Designing a minibinder against invasion associated locus B

Target, invasion associated locus B from Hyphomicrobiales (possibly a single domain): MQEPTTLSETYEAWTVQSVKAGEGARRMCRMSQELIQPETRQRVLLFAITKGEQEGPNATLVMPFGLLLSEGFRIEIAGQEILRGAYRTCLPDGCVAEIDLADAALEALESAAAASVLMTANNGQPVRADISLRGFKPAYRRLTELAAG

Starting binder, 74 residues: SYKKILRAIRNLFYLALFKLADELERRQREESGGEEPRRRRTFNPEDDELLVRMAQFMEEFMDRLEREMKRRQQ

In silico complex, binder last:
């Protein structure tokens, strides 16, 4: 085994992280991007993807407080909605949603340069966070490799 | 049913584990004077062990919980 027990690797906009709990244990692996609003220095969004050895990818988004939760959120690439979801709960770091990434959504994320996460503020105003997909494809390939072994 | 609950708990563990990893990396960067991070990075030995021990606990907990919930489904 040449992979270290813990590692952190940067692929342009994406960070891949892995921890192996011991011989024979699965790796806990994540690729992620964190967006910080420059004026406030507050995190606007955490977009994370995890994958098990025989499981499809699951996305976890951590979004800011103050959102109209009943409206959920959606993700668009080039103006086309690739997925939408509902919030699960709010934790101290933000409001969390989890989505299984279908093959079509994953393909779109691997082939684009950017995506928009579209949210609704509690006052009804639209809120948008733009994520970079630069480095997404090689990061996801790496995530898959680490999840397998 | 129980698989949805297990996945929710696993996702919370992932958030907690990697929040710790992010904080440990941030502290390590500050100790190094804020140099640009390398593409591939390692942790201090103490931090490495902490992450591994946390992951071990989480995996053991999830395995026991899954067995118990599967047993109760009958």
């Amino acid at each position: 085994m040449q992979e270290p027990t813990t590692l952190s690797e940067t692929y342009e906009a994406w960070t891949v992280q892995s921890v192996k709990a011991g011989e024979g244990a699965r790796r806990m692996c994540r690729m992620s991007q964190e967006l910080i609003q420059p004026e406030t220095r507050q995190r606007v969004l955490l977009f994370a993807i995890t994958k098990g050895e025989q499981e499809g990818p699951n996305a976890t988004l951590v979004m800011p407080f103050g959102l109209l939760l009943s409206e959920g959120f959606r993700i668009e690439i080039a103006g086309q909605e690739i997925l939408r979801g509902a919030y699960r709960t709010c934790l101290p770091d933000g409001c969390v949603a989890e989505i299984d990434l279908a093959d079509a959504a994953l393909e779109a994320l691997e082939s684009a340069a950017a995506a928009s996460v579209l949210m609704t503020a509690n006052n009804g105003q639209p809120v948008r966070a733009d994520i970079s997909l630069r480095g997404f494809k090689p990061a996801y390939r790496r995530l898959t490799e680490l999840a397998a072994g | 049913s129980y698989k949805k609950i297990l996945r929710a708990i696993r996702n919370l563990f992932y958030l907690a584990l990697f929040k710790l990893a992010d904080e440990l990396e941030r502290r390590q960067r500050e100790e190094s004077g804020g140099e640009e991070p390398r593409r591939r990075r390692t942790f201090n030995p103490e931090d490495d062990e902490l992450l591994v021990r946390m992951a071990q606990f989480m995996e053991e907990f999830m395995d026991r919980l899954e067995r118990e919930m599967k047993r109760r489904q009958q």

The site lay mostly on the target's β-strands. Binder helix 1 crossed target V19, M28, T60 and V96, with charged target residues such as R30, D93, E98 and D100 nearby. The binder's loop paired with the strand carrying target S8 and T10, and helix 2 rested against target T5, T6, V19 and A21.

None of these binders was made or tested; all structures and binding effects are predictions. Each variant was built on the best design so far, called the baseline, and compared with it.

1. E59→D shortened an acidic side chain in helix 2 that only grazed target A21, A25 and R26. The variant ranked about level with the baseline and was not kept. D59 formed a salt bridge with target R26, but binder N11 lost its hydrogen bond to target N58, so small effects may have cancelled.

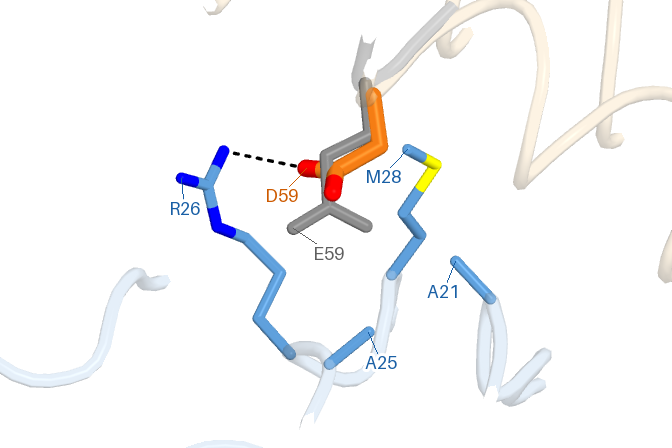
E59→D near target A21, A25 and R26, with the old side chain in gray, the new one in orange and target residues in blue. These views use one predicted model apiece and draw its polar contacts as dashes; the discussion ignores those that don't recur across predictions.

2. N11→H + Y14→H changed helix 1, where N11 hydrogen-bonded to target N58 and E98, and Y14 lay against target M28 and T50. The result was a predicted loss, and the baseline stood. H11 bonded to target T60 and R88 instead, while H14 kept the tyrosine's partners. Either the rearranged hydrogen bonds or the smaller ring at 14 could have been responsible.

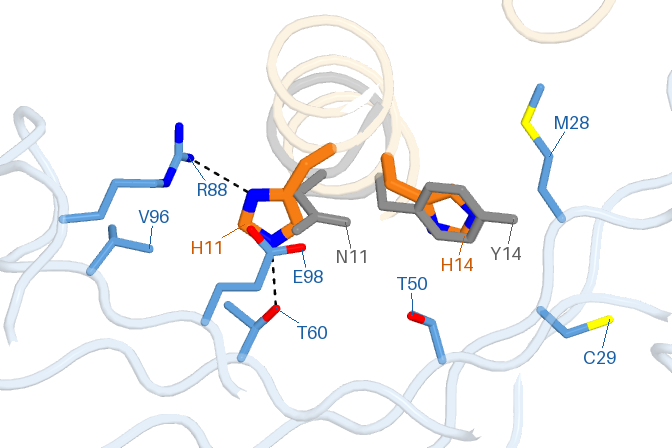
N11→H + Y14→H among target M28, T50, T60, R88 and E98.

3. R39→K replaced a loop arginine that paired backbone to backbone with target T10 and hydrogen-bonded to target Y11. The ranking hardly moved, so arginine stayed. K39 lost the bond to target Y11 but preserved the backbone pairing, which suggested that the main chain mattered more here than the side chain.

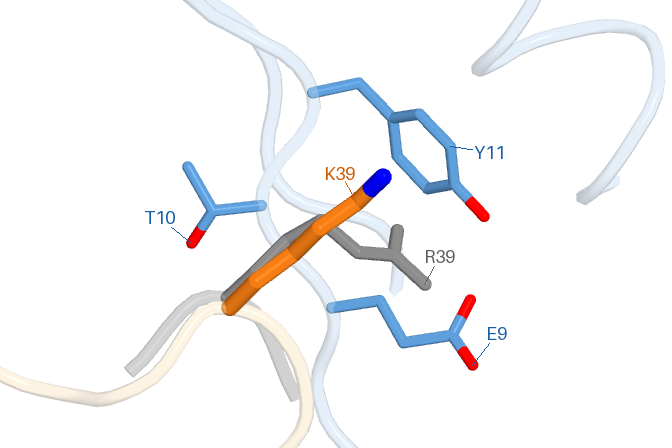
R39→K beside target E9, T10 and Y11.

4. L15→W + L17→I altered two helix 1 leucines, the first touching target T60 and V96, the second target V19 and M28. This variant ranked lower and was dropped. W15 reached target L46 and V62 instead, I17 retained only target M28, and binder N11 lost its hydrogen bonds. The bulky indole may have shifted the helix, though its effect was not isolated.

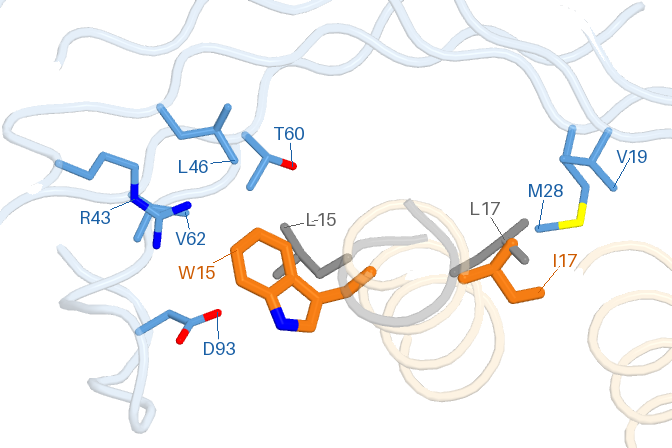
L15→W + L17→I with target V19, M28, L46, T60 and V62.

5. L15→S + A55→L exchanged the leucine on target T60 and V96 for a small polar residue, and enlarged a helix 2 alanine facing target V19 and A21. A large predicted loss ruled the pair out. S15 made no lasting contact, while L55 added target K20 and M28. Leucine may have crowded a close approach between the chains, or serine may have suited its partly nonpolar surroundings and the helix poorly.

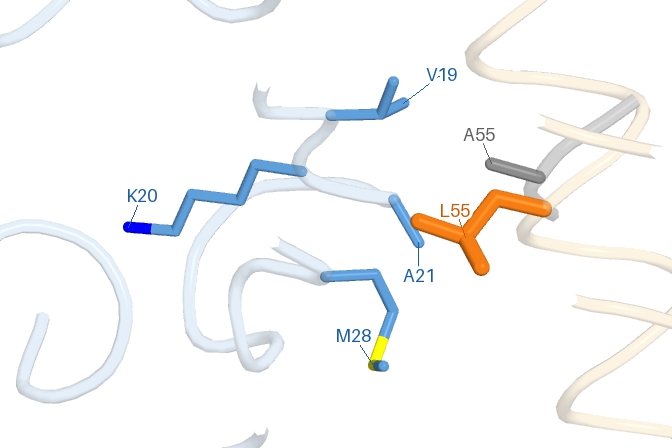
A55→L against target V19, K20, A21 and M28.

6. Q56→K replaced a helix 2 glutamine that leaned on target A21 and hydrogen-bonded to its backbone. The variant ranked higher and became the baseline. K56 still touched target A21 but gave up the hydrogen bond, so the contacts did not explain the predicted gain.

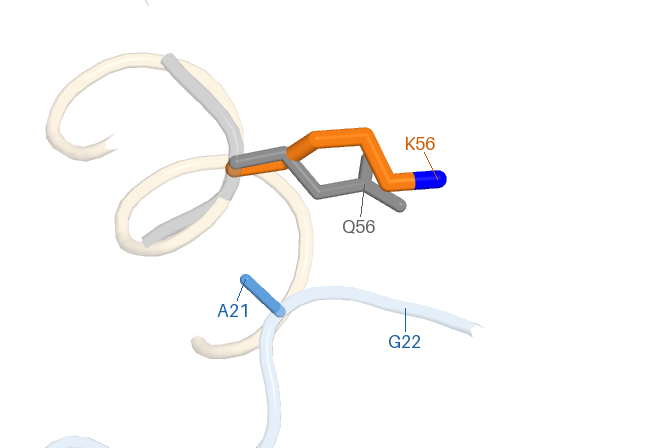
Q56→K beside target A21 and G22.

7. A8→S + V52→S put a hydroxyl on each helix. A8 had been just within reach of target R88 and E98, and V52 had rested on target T5. Together they gave a predicted gain, and both were carried forward. Binder S8 hydrogen-bonded to target R88 and E98. S52 bonded to the backbone of target K20 and G22, and its own backbone also bonded to that glycine. Serines probably fitted because they could meet nearby polar groups with little bulk, although neither was tried alone.

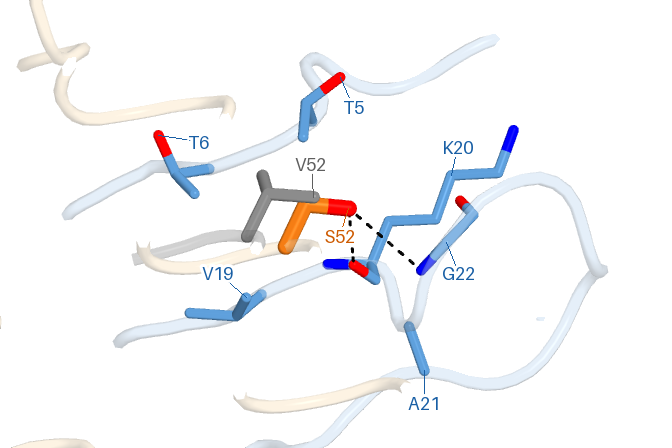
V52→S near target T5, K20, A21 and G22.

8. F18→R put a charge in place of the helix 1 ring that sat on target Q17, V19, M28, C29 and R30. It ranked far lower and was discarded. No reliable binding arrangement emerged from the prediction. The likely cause was the loss of broad aromatic packing, perhaps worsened by a positive charge beside target R30.

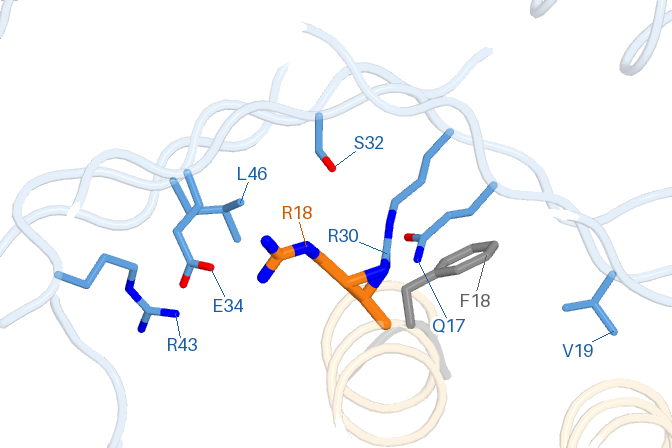
F18→R with target Q17, V19, R30 and L46.

9. R7→Y + K56→V removed two positive charges. In helix 1, R7 touched target N58 and formed a salt bridge with target D100; K56 lay along target A21 and G22. The pair brought a predicted loss and was not kept. Y7 hydrogen-bonded to target N58 and D100, but binder S8 lost its bond to target E98, and S52 its bonds to target G22. Disturbing those neighbours may have been the cost, possibly because β-branched valine sits poorly in a helix.

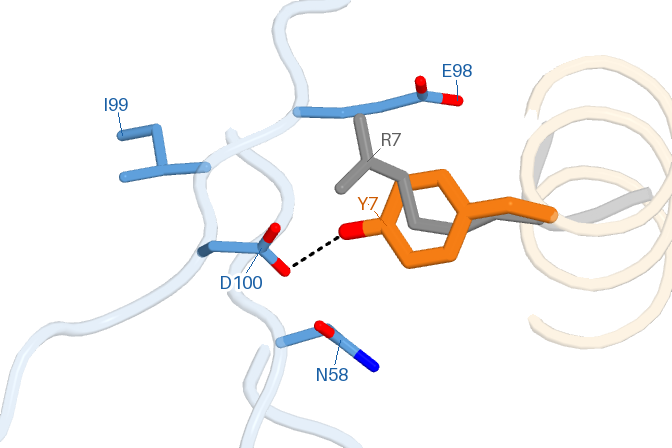
R7→Y beside target N58, E98 and D100.

10. L17→V + E59→L trimmed the leucine on target V19 and M28, and replaced a glutamate that by now touched target A21 and M28 and formed a salt bridge with target R26. The ranking was essentially unchanged, and the baseline stayed. V17 reached only target M28, while L59 lay against target R26 and M28. Both changes may have been neutral, or one may have offset the other.

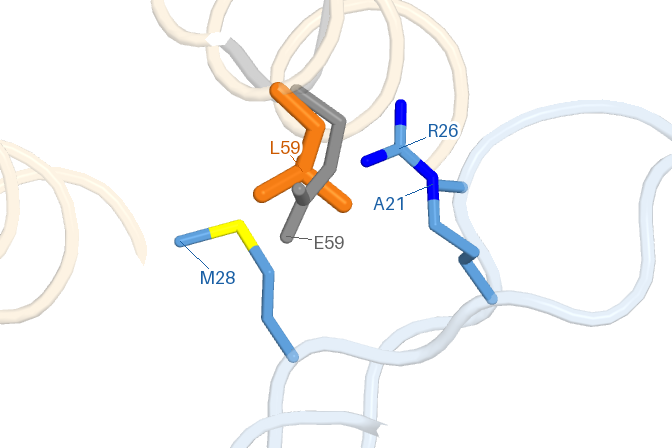
E59→L near target A21, R26 and M28.

11. N11→D + Y14→E introduced acids where N11 hydrogen-bonded to target E98 and Y14 covered target M28 and T50. The predicted loss was large, and neither change was retained. D11 placed a negative charge beside target E98, and E14 scarcely reached the tyrosine's partners. Charge repulsion and lost ring packing probably both contributed; binder S52 also lost its bonds to target G22.

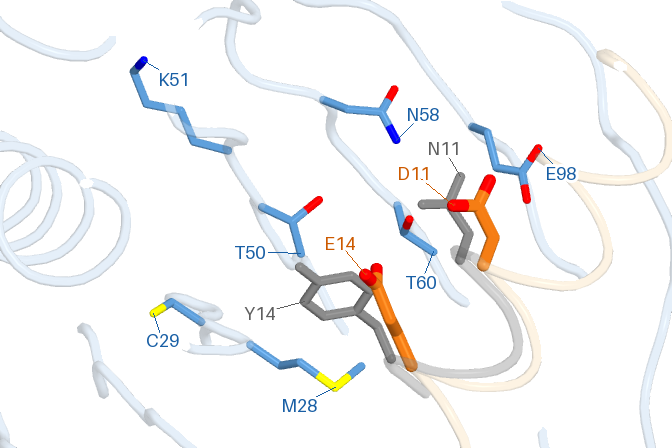
N11→D + Y14→E among target M28, T50, N58 and E98.

12. D48→S + E59→L took two acids out of helix 2. D48 touched target T5 and hydrogen-bonded to target T6, while E59 met target A21 and M28 and paired with target R26. This combination ranked higher and became the new baseline. S48 kept the bond to target T6, and L59 traded the salt bridge for packing against target A21, R26 and M28. Leucine plausibly suited that partly nonpolar patch. However, it had brought no net gain alongside L17→V, so the benefit could not be assigned to either change.

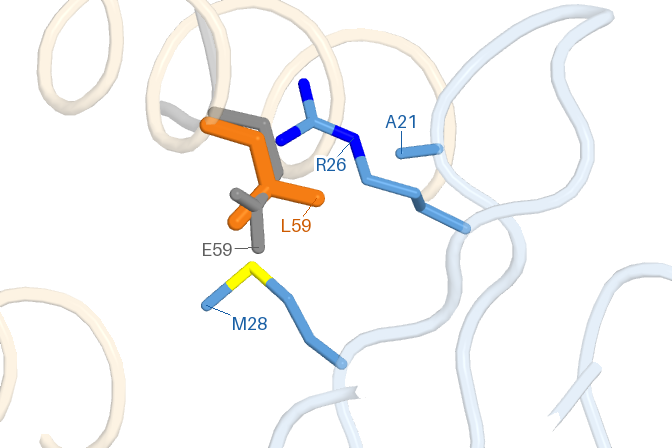
E59→L with target A21, R26 and M28.

13. R39→L made a loop position nonpolar where arginine touched target T10 and paired with its backbone. Neither a gain nor a loss was predicted, and the baseline held. L39 made the same contacts. As with lysine in variant 3, the backbone pairing seemed indifferent to the side chain.

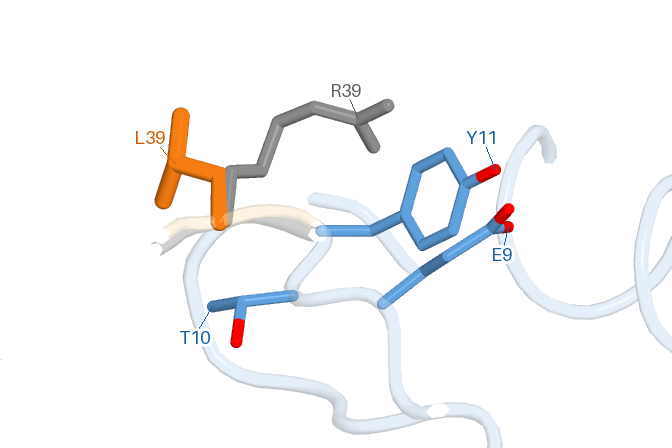
R39→L alongside target E9, T10 and Y11.

14. R7→H + K56→Y placed rings where R7 formed a salt bridge with target D100 and K56 touched target A21 and G22. The variant ranked alongside the baseline and was set aside. H7 rested on target N58 without the salt bridge, and Y56 kept the lysine's partners. Neither charge appeared essential, so the predicted loss in variant 9 more likely came from the particular replacements used there.

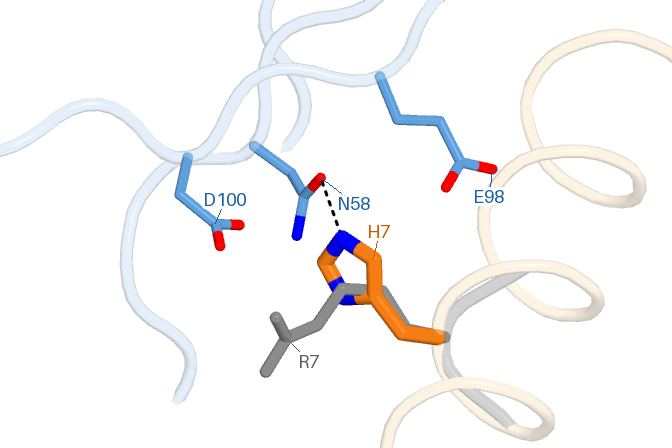
R7→H near target N58, E98 and D100.

15. K56→E reversed the charge of the side chain lying on target A21 and G22. It made no appreciable difference to the ranking, and lysine remained. E56 touched the same residues. This position probably contributed through its carbon chain, making positive charge an unlikely explanation for the predicted gain in variant 6.

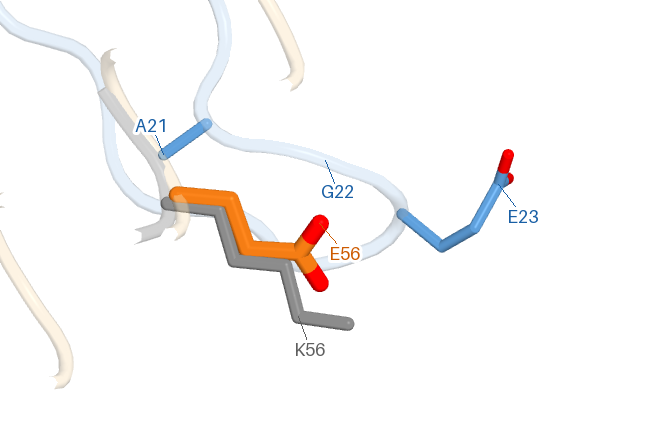
K56→E beside target A21, G22 and E23.

16. L17→Y + F18→N changed adjacent helix 1 residues. Both had touched target V19 and M28, and F18 also covered target Q17, C29 and R30. The pair was rejected with a large predicted loss, and the binder could not be placed on the target with any certainty. The resemblance to variant 8 pointed to removal of the phenylalanine, though the larger residue at 17 may have added to it.

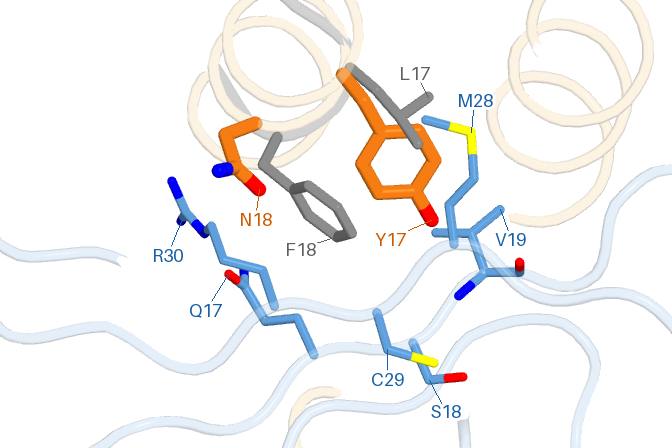
L17→Y + F18→N laid onto the earlier design's pose, with target Q17, V19, M28 and R30.

17. L15→A + A55→G shrank the leucine on target T60 and V96 and the alanine on target A21 and M28. The variant ranked about the same and was not adopted. A15 had no persistent contact and G55 only brushed the target, while binder Y14 gained contacts with target K51 that may have compensated. The leucine's packing thus looked dispensable, which made bulk at 55 or polarity at 15 a likelier explanation for variant 5.

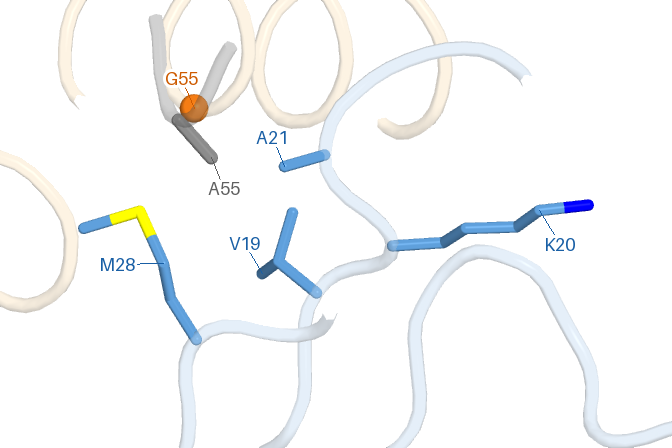
A55→G facing target V19, K20, A21 and M28.

18. E25→D + L51→F shortened a helix 1 glutamate that skimmed target S8 and Q17, and enlarged a helix 2 leucine seated against target T6 and V19. The design ranked far lower, leaving the baseline in place. D25 had no stable partner, F51 kept only target V19, and binder R41 lost its packing on target S8 and its hydrogen bond to target T10. Since E25 had made little contact, a poorly fitting ring at 51 was the stronger suspect, though aspartate can also weaken a helix.

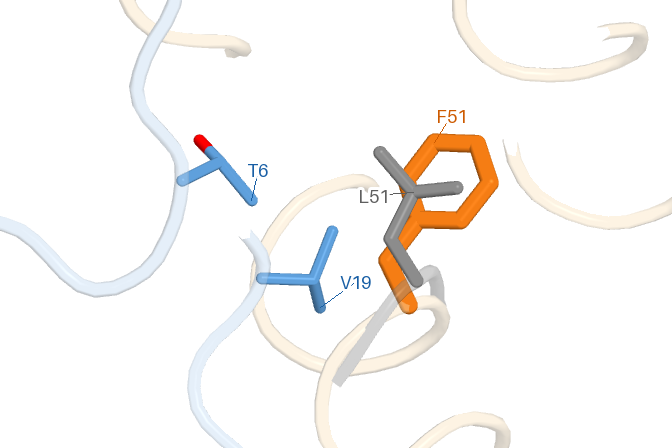
L51→F against target T6 and V19.

19. A21→L + R40→V changed the binder's own A21, in helix 1 at the fringe of target Q17, and a loop arginine. R40 touched target L7 and formed salt bridges with target E3 and E9, but also sat near target R142. The predicted effect was negligible, and the pair was not kept. L21 reached target Q17, and V40 touched target E9. New packing and relief of repulsion from target R142 may have balanced the lost salt bridges.

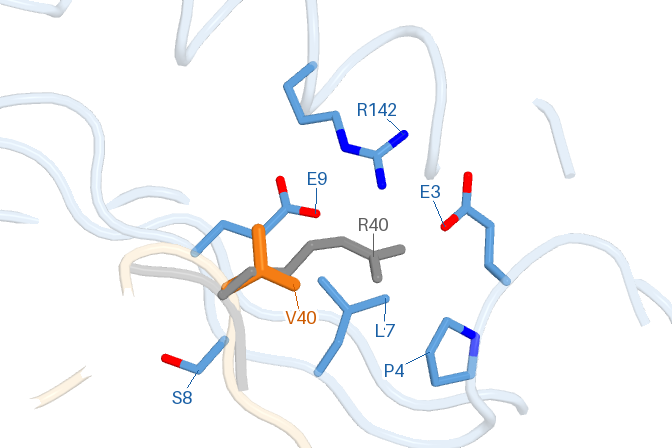
R40→V among target E3, L7, E9 and R142.

The best design overall was variant 12, carrying A8→S + D48→S + V52→S + Q56→K + E59→L. It ranked far higher than the start, and its interface was predicted with confidence.

Final binder: SYKKILRSIRNLFYLALFKLADELERRQREESGGEEPRRRRTFNPEDSELLSRMAKFMLEFMDRLEREMKRRQQ

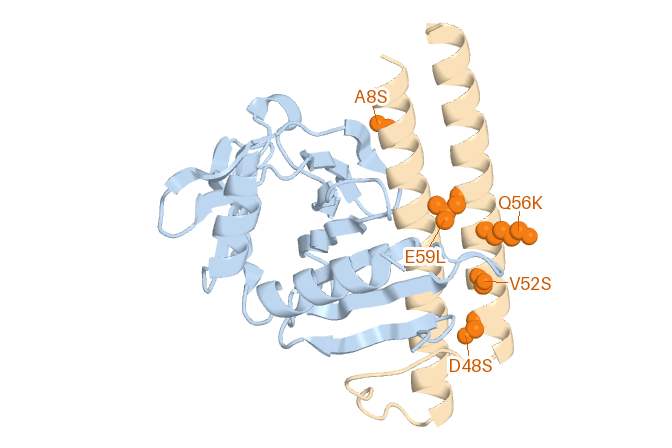
The whole final complex, with the target in pale blue, the binder in pale orange and side chains that differ from the start as orange spheres.

The predictions favored a binder that covered the patch around target V19 and M28 with well-fitted nonpolar side chains. Binder F18 was the clearest requirement, as both variants lacking it lost a dependable pose. Around it, the favored design had tyrosine at 14, leucine at 17, 51 and 59, and a small residue at 55, although that evidence came from paired changes.

At the edges, the predictions favored small, neutral hydrogen-bonding residues: binder S8 and N11 toward target E98, S48 toward target T6, and S52 toward the backbone of target K20 and G22. The loop held the target strand through the backbone of binder residues 39 and 41. Binder positions 7, 39, 40 and 56 each tolerated some replacement that removed their positive charge.

The main things to avoid in the binder were a polar or charged residue at 18 and, with the same caution about paired changes, acids at 11 and 14 and added bulk at 15, 51 or 55.